The most distinctive residue of this site on the bacterial toxin MazF is the alanine that ends the chain, since a terminal residue can offer a free carboxylate as well as a small side chain. The binder is a nanobody, and both chains are numbered sequentially as shown, without an antibody numbering scheme. All structures and binding effects here are computed, not measured, so they may be mistaken.

Target: MSLPYHPKQGAIVICDFKGFVPPEMVKRRPAVIVSPRMRKREGLCTIVPLSTTPPKDIEAYHYKLFIDPVLPEPYNAEFHWVKADMVYTVSLDRLYLPFCGKDQGKRMYDKRIISRDDLVNIQQCILAGLGINA

Starting nanobody: QVQLVESGGGLVRPGGSLRLSCAASGSLLSNFVVGWYRQAPGKQRELVARIFPLGGTDYADSVKGRFTISRDNAKNAVYLQMNSLKPEDTAVYYCNAIKVGPSGEKYWGQGTQVTVSS

In silico complex, binder last:
């Protein structure tokens, strides 16, 4: 079920990129919310996707994110590469929390927020990917 | 046209400290992501630490809390303070600079040897 409201900046979500065109992302992938909630912008979030595939060469816009405890399957790797050169603004209808299974019949979800240090470093990588050196 | 010169390597006992310097000529490092990489014999080169133009820093898990990267724009230099050194830190350390912008130009220093040994 998609998110009913803008998650906090730094939240880890699952984004369904169905309908995008290669070489864009086209499958479900974990992603980090990098925009804050903005009062005048409803229904949209800006995200960067995660991948477990290491880059051949580390570029200024690559960031290795440690995720412990791991996300639920199938996203259960300890390290994910943040693809900060792939900035997407997407509808909330594409976004889901990672499902953690049931506790006493109740559906449970991963609601974690990455650390402030990780968020700042991801933001620096986004600026590098945009060619901004301020 | 950018030249990077590392210094400050040497032989140190376990638990000791060293400070590496990377001085640049030919351009100002303020517009670069500057990093330290290391390569031990028979191993792949690995990122140790990097510093972004806006001051963000990124460290390998193996060095967090022991190493600190810093930038001095007035001296056009980047430093790596290495504390609590272990034999596993033994490697050639390379300064790397990646210019932020469309070209993505990369520059490497010649390397400085760090040896941590009894």
């Amino acid at each position: 079920m998609s998110l009913p409201y803008h998650p906090k900046q730094g939240a880890i979500v699952i984004c369904d990129f169905k309908g995008f065109v290669p070489p864009e992302m086209v499958k479900r992938r974990p992603a980090v919310i990098v925009s804050p909630r903005m009062r005048k912008r409803e229904g949209l979030c800006t995200i960067v996707p995660l991948s477990t595939t290491p880059p051949k060469d580390i570029e200024a816009y690559h960031y290795k994110l440690f995720i412990d405890p791991v996300l639920p399957e199938p996203y259960n790797a300890e390290f994910h590469w943040v693809k900060a050169d792939m900035v997407y603004t997407v509808s909330l209808d594409r976004l889901y929390l990672p499902f953690c299974g049931k506790d006493q019949g109740k559906r449970m979800y991963d609601k974690r927020i990455i650390s402030r240090d990780d968020l700042v470093n991801i933001q620096q990588c986004i600026l590098a990917g945009l060619g901004i050196n301020a | 046209q950018v030249q990077l010169v590392e210094s400050g390597g040497g032989l140190v006992r376990p638990g000791g400290s060293l400070r590496l310097s990377c001085a640049a000529s030919g351009s100002l490092l303020s517009n670069f992501v500057v990093g330290w990489y290391r390569q031990a014999p028979g191993k792949q080169r690995e990122l140790v630490a990097r510093i972004f133009p806006l001051g963000g820093t990124d460290y390998a898990d193996s060095v967090k809390g022991r190493f600190t990267i810093s930038r001095d724009n007035a001296k056009n230099a980047v430093y790596l303070q290495m504390n609590s050194l272990k034999p596993e830190d033994t490697a050639v350390y390379y300064c790397n600079a990646i210019k932020v912008g469309p070209s993505g130009e990369k520059y490497w220093g010649q390397g400085t040897q760090v040896t941590v040994s009894s």

That alanine is A134. It closes the target's tail (G131 to A134), which follows a helix carrying N121, Q124, C125 and A128. The other side of the site is a loop (D57 to Y61) running into a strand (H62 to F66). Each trial is compared with the parent sequence, meaning the best design up to that point.

## Trial 1: F52L

The binder's F52, in CDR2, rests against Q124 and C125 of the target helix. If F52L is tested, it should come out behind the parent sequence. The variant has no reliable binding pose, perhaps because leucine has less reach and surface than the ring it replaces.

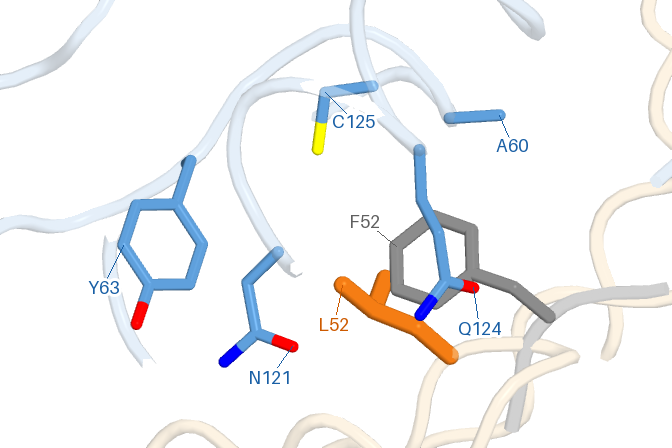
F52L near target A60, Q124 and C125, with the old side chain gray, the new one orange and target residues blue. Each close-up shows one of several predicted models, with close polar atoms joined by dashes; the text counts only contacts that most of the models share.

## Trial 2: R50Y/T57F

In CDR2, R50 hydrogen bonds to the backbone of target H62, and T57 uses its own backbone to bond to target N121. The model suggests that R50Y/T57F lowers affinity. No convincing complex emerges. Tyrosine may be unable to reproduce the arginine's bond, or phenylalanine may crowd the helix.

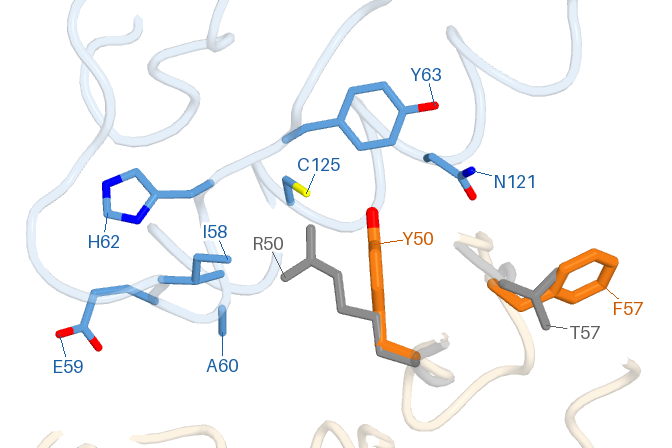
R50Y/T57F overlaid on the parent's pose, near target H62, Y63 and N121.

## Trial 3: V100E

V100, in CDR3, sits against target A128, G131 and N133. For V100E, the model expects binding to fall. The pose becomes uncertain. Small side chains and backbone dominate this patch, so a long carboxylate would probably lose water without finding a compensating charge.

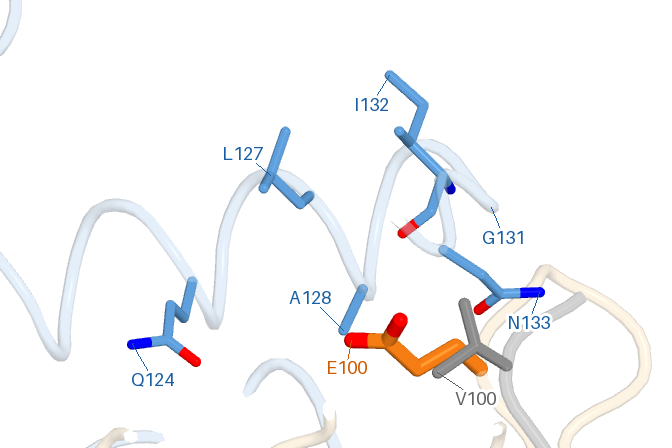
V100E near target A128, G131 and N133.

## Trial 4: F52R

This substitution puts arginine in place of the ring lying on target Q124 and C125. If tested, F52R should finish far ahead of the parent sequence, and it becomes the new parent.

R52 keeps both helix contacts, leans on A134, and hydrogen bonds to the backbones of target A60 and A134. Elsewhere, binder L47 picks up target I58, P53 reaches A134, and the G56 backbone bonds to Q124. The likely explanation is that arginine's hydrocarbon stem takes over the packing while its guanidinium ties the loop to the tail. Its positive charge may also suit the chain terminus.

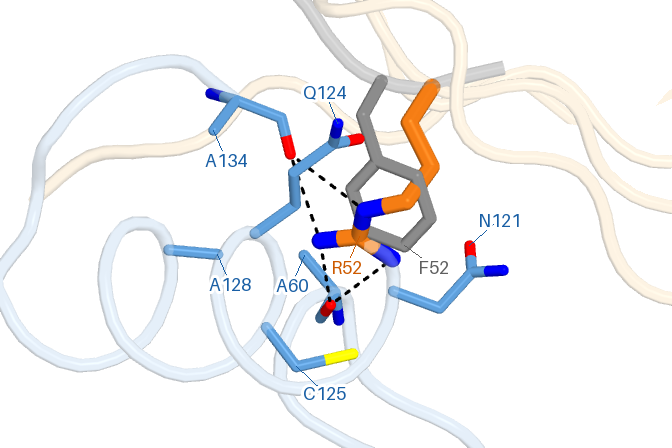
F52R among target A60, Q124, C125 and A134.

## Trial 5: R52M/L54Q

R52 bridges target A60 and A134, while L54 in CDR2 touches Q124 and A134 and bonds to Q124 through its backbone. The model suggests that R52M/L54Q leaves affinity much lower. It cannot place the variant with confidence. Methionine is long but lacks arginine's hydrogen bond donors, a plausible cause, though glutamine may contribute.

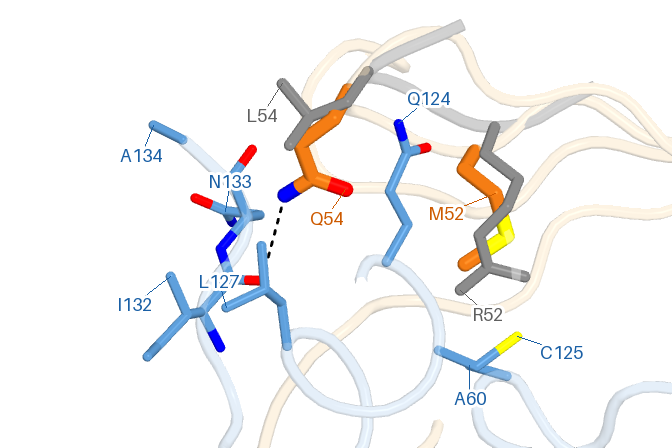
R52M/L54Q near target A60, Q124 and A134.

## Trial 6: L54S/D58L/K106R

L54 covers target Q124 and A134, and D58 in CDR2 lies against Y63. K106 in CDR3 forms a salt bridge with target E59 and bonds to the I58 backbone. For L54S/D58L/K106R, the model expects binding to fall sharply. No dependable pose remains. Serine gives up nonpolar surface and arginine alters the reach of the charge, but the three effects cannot be separated.

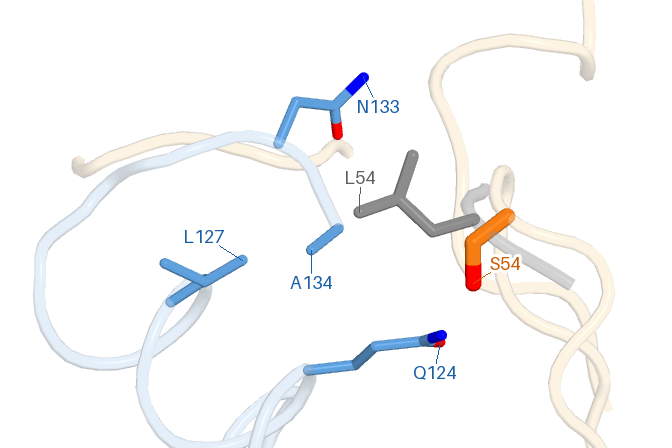
L54S overlaid on the parent's pose, near target Q124 and A134.

## Trial 7: R52T/L54Q/G56L

Besides the R52 bridge and the L54 packing, this trial changes G56, whose backbone bonds to target Q124. If R52T/L54Q/G56L is tested, it should land far behind the parent sequence. Its placement is unresolved. Threonine looks too short to span the site, and leucine could strain the CDR2 turn.

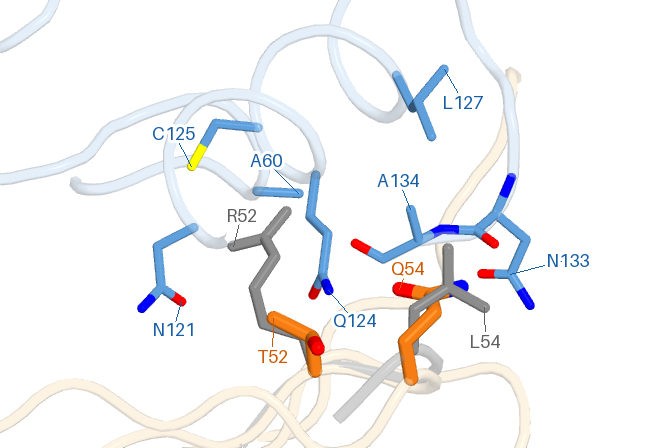
R52T/L54Q overlaid on the parent's pose, near target A60, Q124 and A134.

## Trial 8: R50Y/L54F

R50 holds the backbone of target H62, and L54 sits between Q124 and A134. The model suggests that R50Y/L54F leaves affinity well below the parent's. There is no trustworthy pose to inspect. R50Y now appears in two unfavorable variants, which casts suspicion on it, although it has a companion each time.

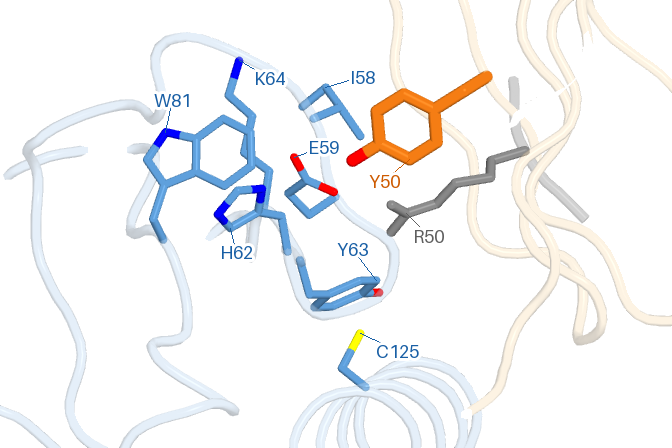
R50Y near target E59, H62 and Y63.

## Trial 9: V33M/G56A/K106N

V33 in CDR1 only grazes target A60 and A134, G56 bonds to Q124, and K106 engages I58 and E59. For V33M/G56A/K106N, the model expects a large drop in binding.

M33 settles against target A60, and A56 keeps the backbone bond while touching V120, N121 and Q124. N106, however, makes no lasting contact, and framework residues L47 and D61 let go of target I58 and F79. Losing the salt bridge to an acidic loop is a reasonable suspect, and the added packing evidently does not offset the losses.

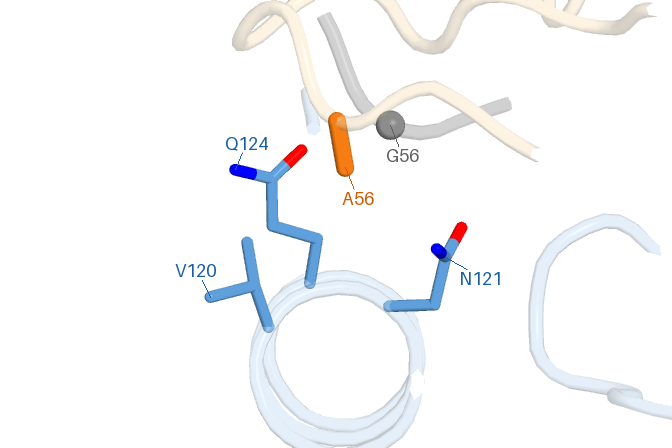
G56A beside target V120, N121 and Q124.

## Trial 10: R52T

R52 lies along target Q124 and C125 and bonds to A60 and A134. If R52T is tested, it should trail the parent sequence by a wide margin. This single substitution is enough to lose a well-defined pose. A hydroxyl can donate a hydrogen bond, but on so short a side chain it presumably cannot reach arginine's partners.

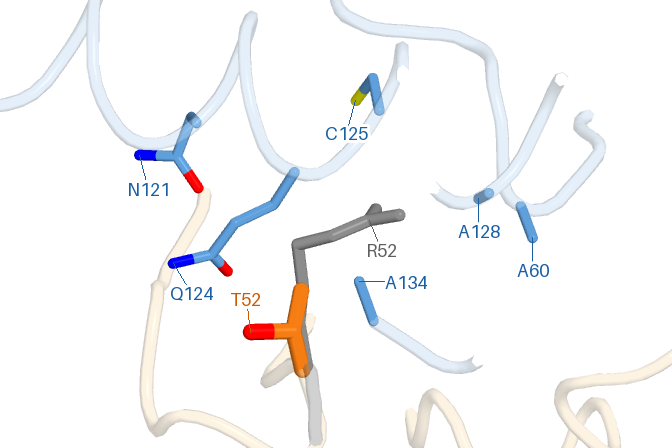
R52T overlaid on the parent's pose, near target A60, C125 and A134.

## Trial 11: R52M/L54R/G56Y

All three original residues contact target Q124, with R52 and L54 also meeting A134. The model suggests that R52M/L54R/G56Y greatly reduces affinity. It finds no firm binding mode. An arginine two positions along does not rescue this combination, perhaps because the bridge depends on placement as well as charge, though the bulky tyrosine clouds that reading.

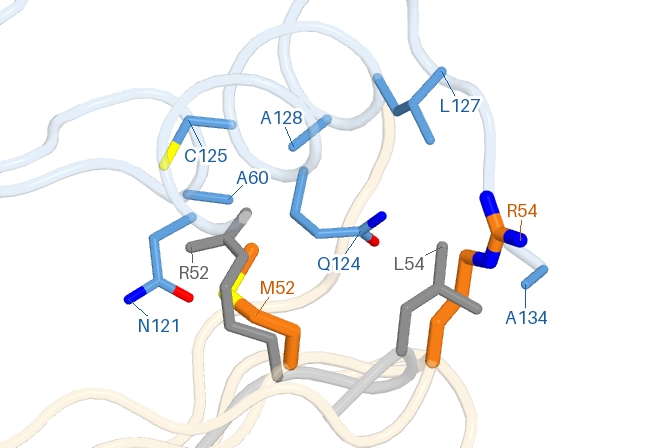
R52M/L54R near target A60, Q124 and A134.

## Trial 12: N31D/R52Y/T57P

N31 in CDR1 brushes target N133, R52 links A60 to A134, and the T57 backbone bonds to N121. For N31D/R52Y/T57P, the model expects binding to fall steeply. The complex is poorly defined. Tyrosine has one donor group where arginine has several, proline removes a backbone NH, and aspartate brings negative charge near the terminus. Any of these could matter.

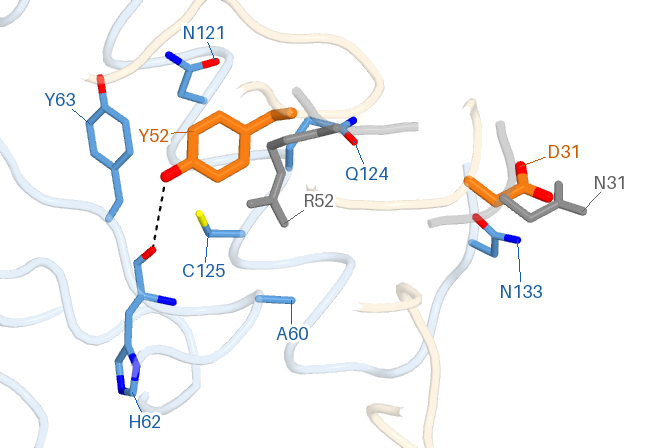
N31D/R52Y near target A60, C125 and N133.

## Trial 13: P53M/D58N

P53 in CDR2 nestles against target N133 and A134, and D58 touches Y63. If P53M/D58N is tested, it should come out well behind the parent sequence. No reliable pose is found. Proline may keep the loop shaped to receive the tail, but the asparagine's share of the loss is unknown.

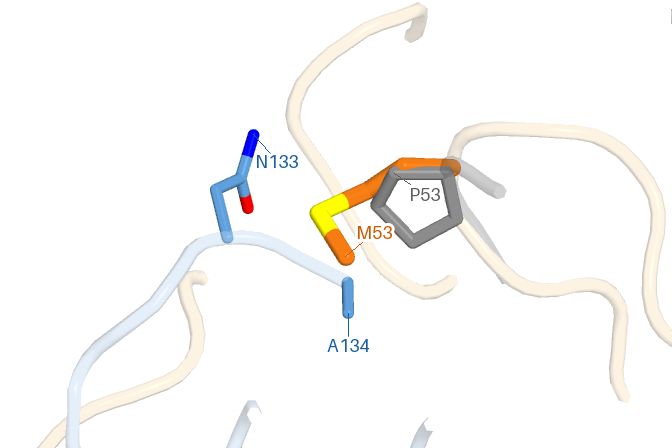
P53M overlaid on the parent's pose, beside target N133 and A134.

## Trial 14: L54Y/G55T

L54 meets target Q124 and A134, while its neighbor G55 makes only glancing contact with Q124. The model suggests that L54Y/G55T leaves affinity far lower. The binder's position is again uncertain. Glycine in a tight turn often adopts backbone angles that a branched threonine resists, and tyrosine may also be too large here.

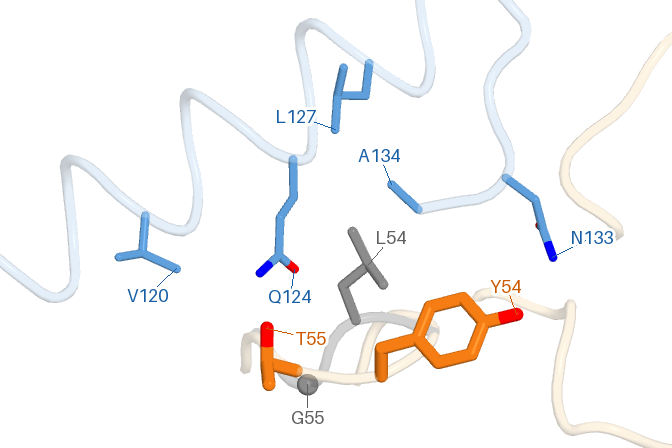
L54Y/G55T overlaid on the parent's pose, near target Q124, L127 and A134.

## Trial 15: D58W/I98V/V100T

D58 lies against target Y63. In CDR3, I98 touches E59, and V100 covers A128, G131 and N133. For D58W/I98V/V100T, the model expects binding to rise, and all three substitutions enter the parent sequence.

W58 spreads over target Y63 and K64 and bonds to the K64 backbone. V98 now touches A60, T100 rests on N133 and hydrogen bonds to it, and binder N31 bonds to N133 too. Binder D61 loses target F79, and K106 loses its bond to I58. The broad indole probably suits the strand, and threonine adds polarity at valine's size without glutamate's charge, but none can be credited individually.

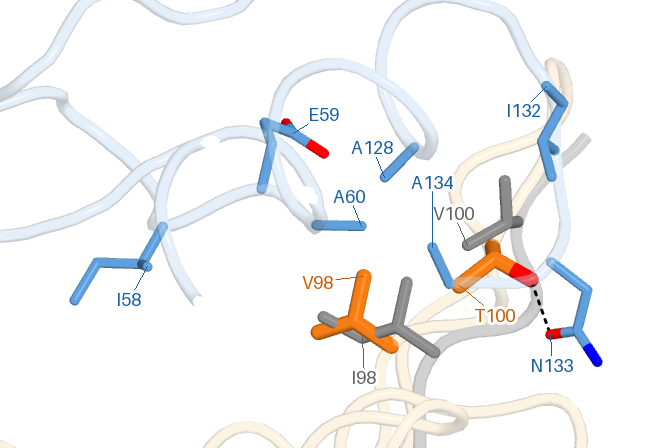
I98V/V100T near target E59, A60, A128 and N133.

## Trial 16: T57A

The backbone of T57 bonds to target N121. If T57A is tested, it should come out about level with the parent sequence, so threonine stays. A57 makes the same bond, which suggests that the threonine side chain contributes little.

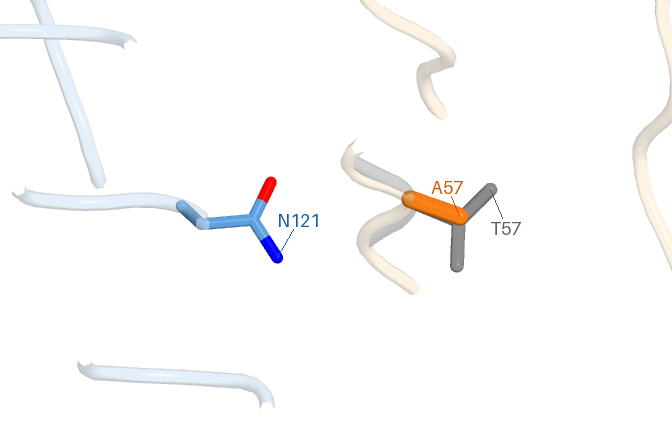
T57A beside target N121.

## Trial 17: N31P/G101S

N31 hydrogen bonds to target N133, and G101 in CDR3 makes only faint contact with G131. The model suggests that N31P/G101S leaves affinity higher than before, and both substitutions are kept.

P31 trades the hydrogen bond for packing against N133. S101 touches target G131 and bonds to its backbone, while its own backbone bonds to N133. Binder K99 also reaches N133, and T100 gives up its side-chain bond there while gaining contact with Y61 and a bond to the A128 backbone. Serine may supply a donor for the exposed tail and proline may stiffen CDR1, though their shares are unresolved.

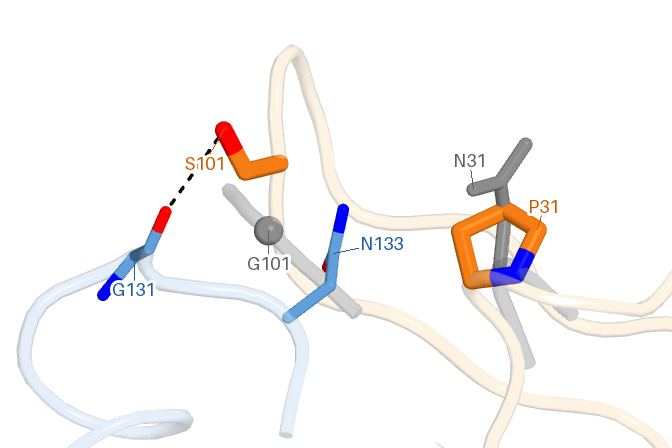
N31P/G101S beside target G131 and N133.

The best design overall is this one, N31P/F52R/D58W/I98V/V100T/G101S relative to the start. It has a confidently modelled interface and is predicted to bind far better than the starting nanobody.

Final nanobody: QVQLVESGGGLVRPGGSLRLSCAASGSLLSPFVVGWYRQAPGKQRELVARIRPLGGTWYADSVKGRFTISRDNAKNAVYLQMNSLKPEDTAVYYCNAVKTSPSGEKYWGQGTQVTVSS

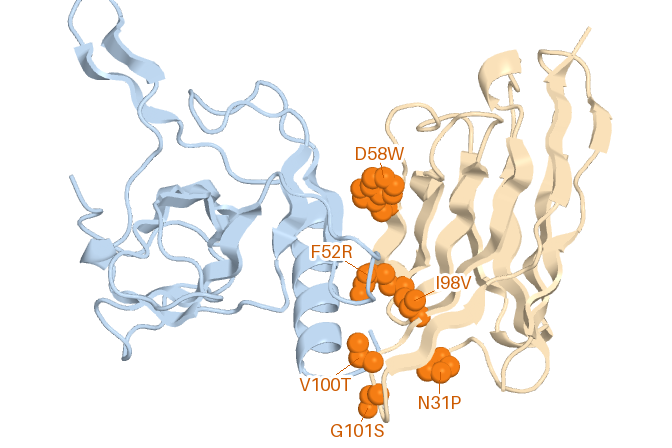
The final complex, with the target pale blue, the binder pale orange and side chains that differ from the start as orange spheres.

The predictions favor a binder that hydrogen bonds to this target's exposed backbone. The clearest preference is arginine at binder position 52, long enough to lie on the helix and able to bond to both A60 and A134. Around it, they favor keeping R50 for the E59 and H62 backbone, P53 and L54 against the tail and helix, glycines at 55 and 56, and K106 facing acidic D57 and E59, although those positions were only changed in combinations. Position 57 works through its backbone and accepts alanine.

Also favored, as groups, are a broad aromatic at 58 over target Y63 and K64, compact residues at 31 and 98, and small hydroxyl side chains at 100 and 101 along A128 to N133. The predictions argue against short or purely nonpolar side chains at 52, glutamate at 100 and, less certainly, extra bulk in the CDR2 turn or loss of the positive charge at 106.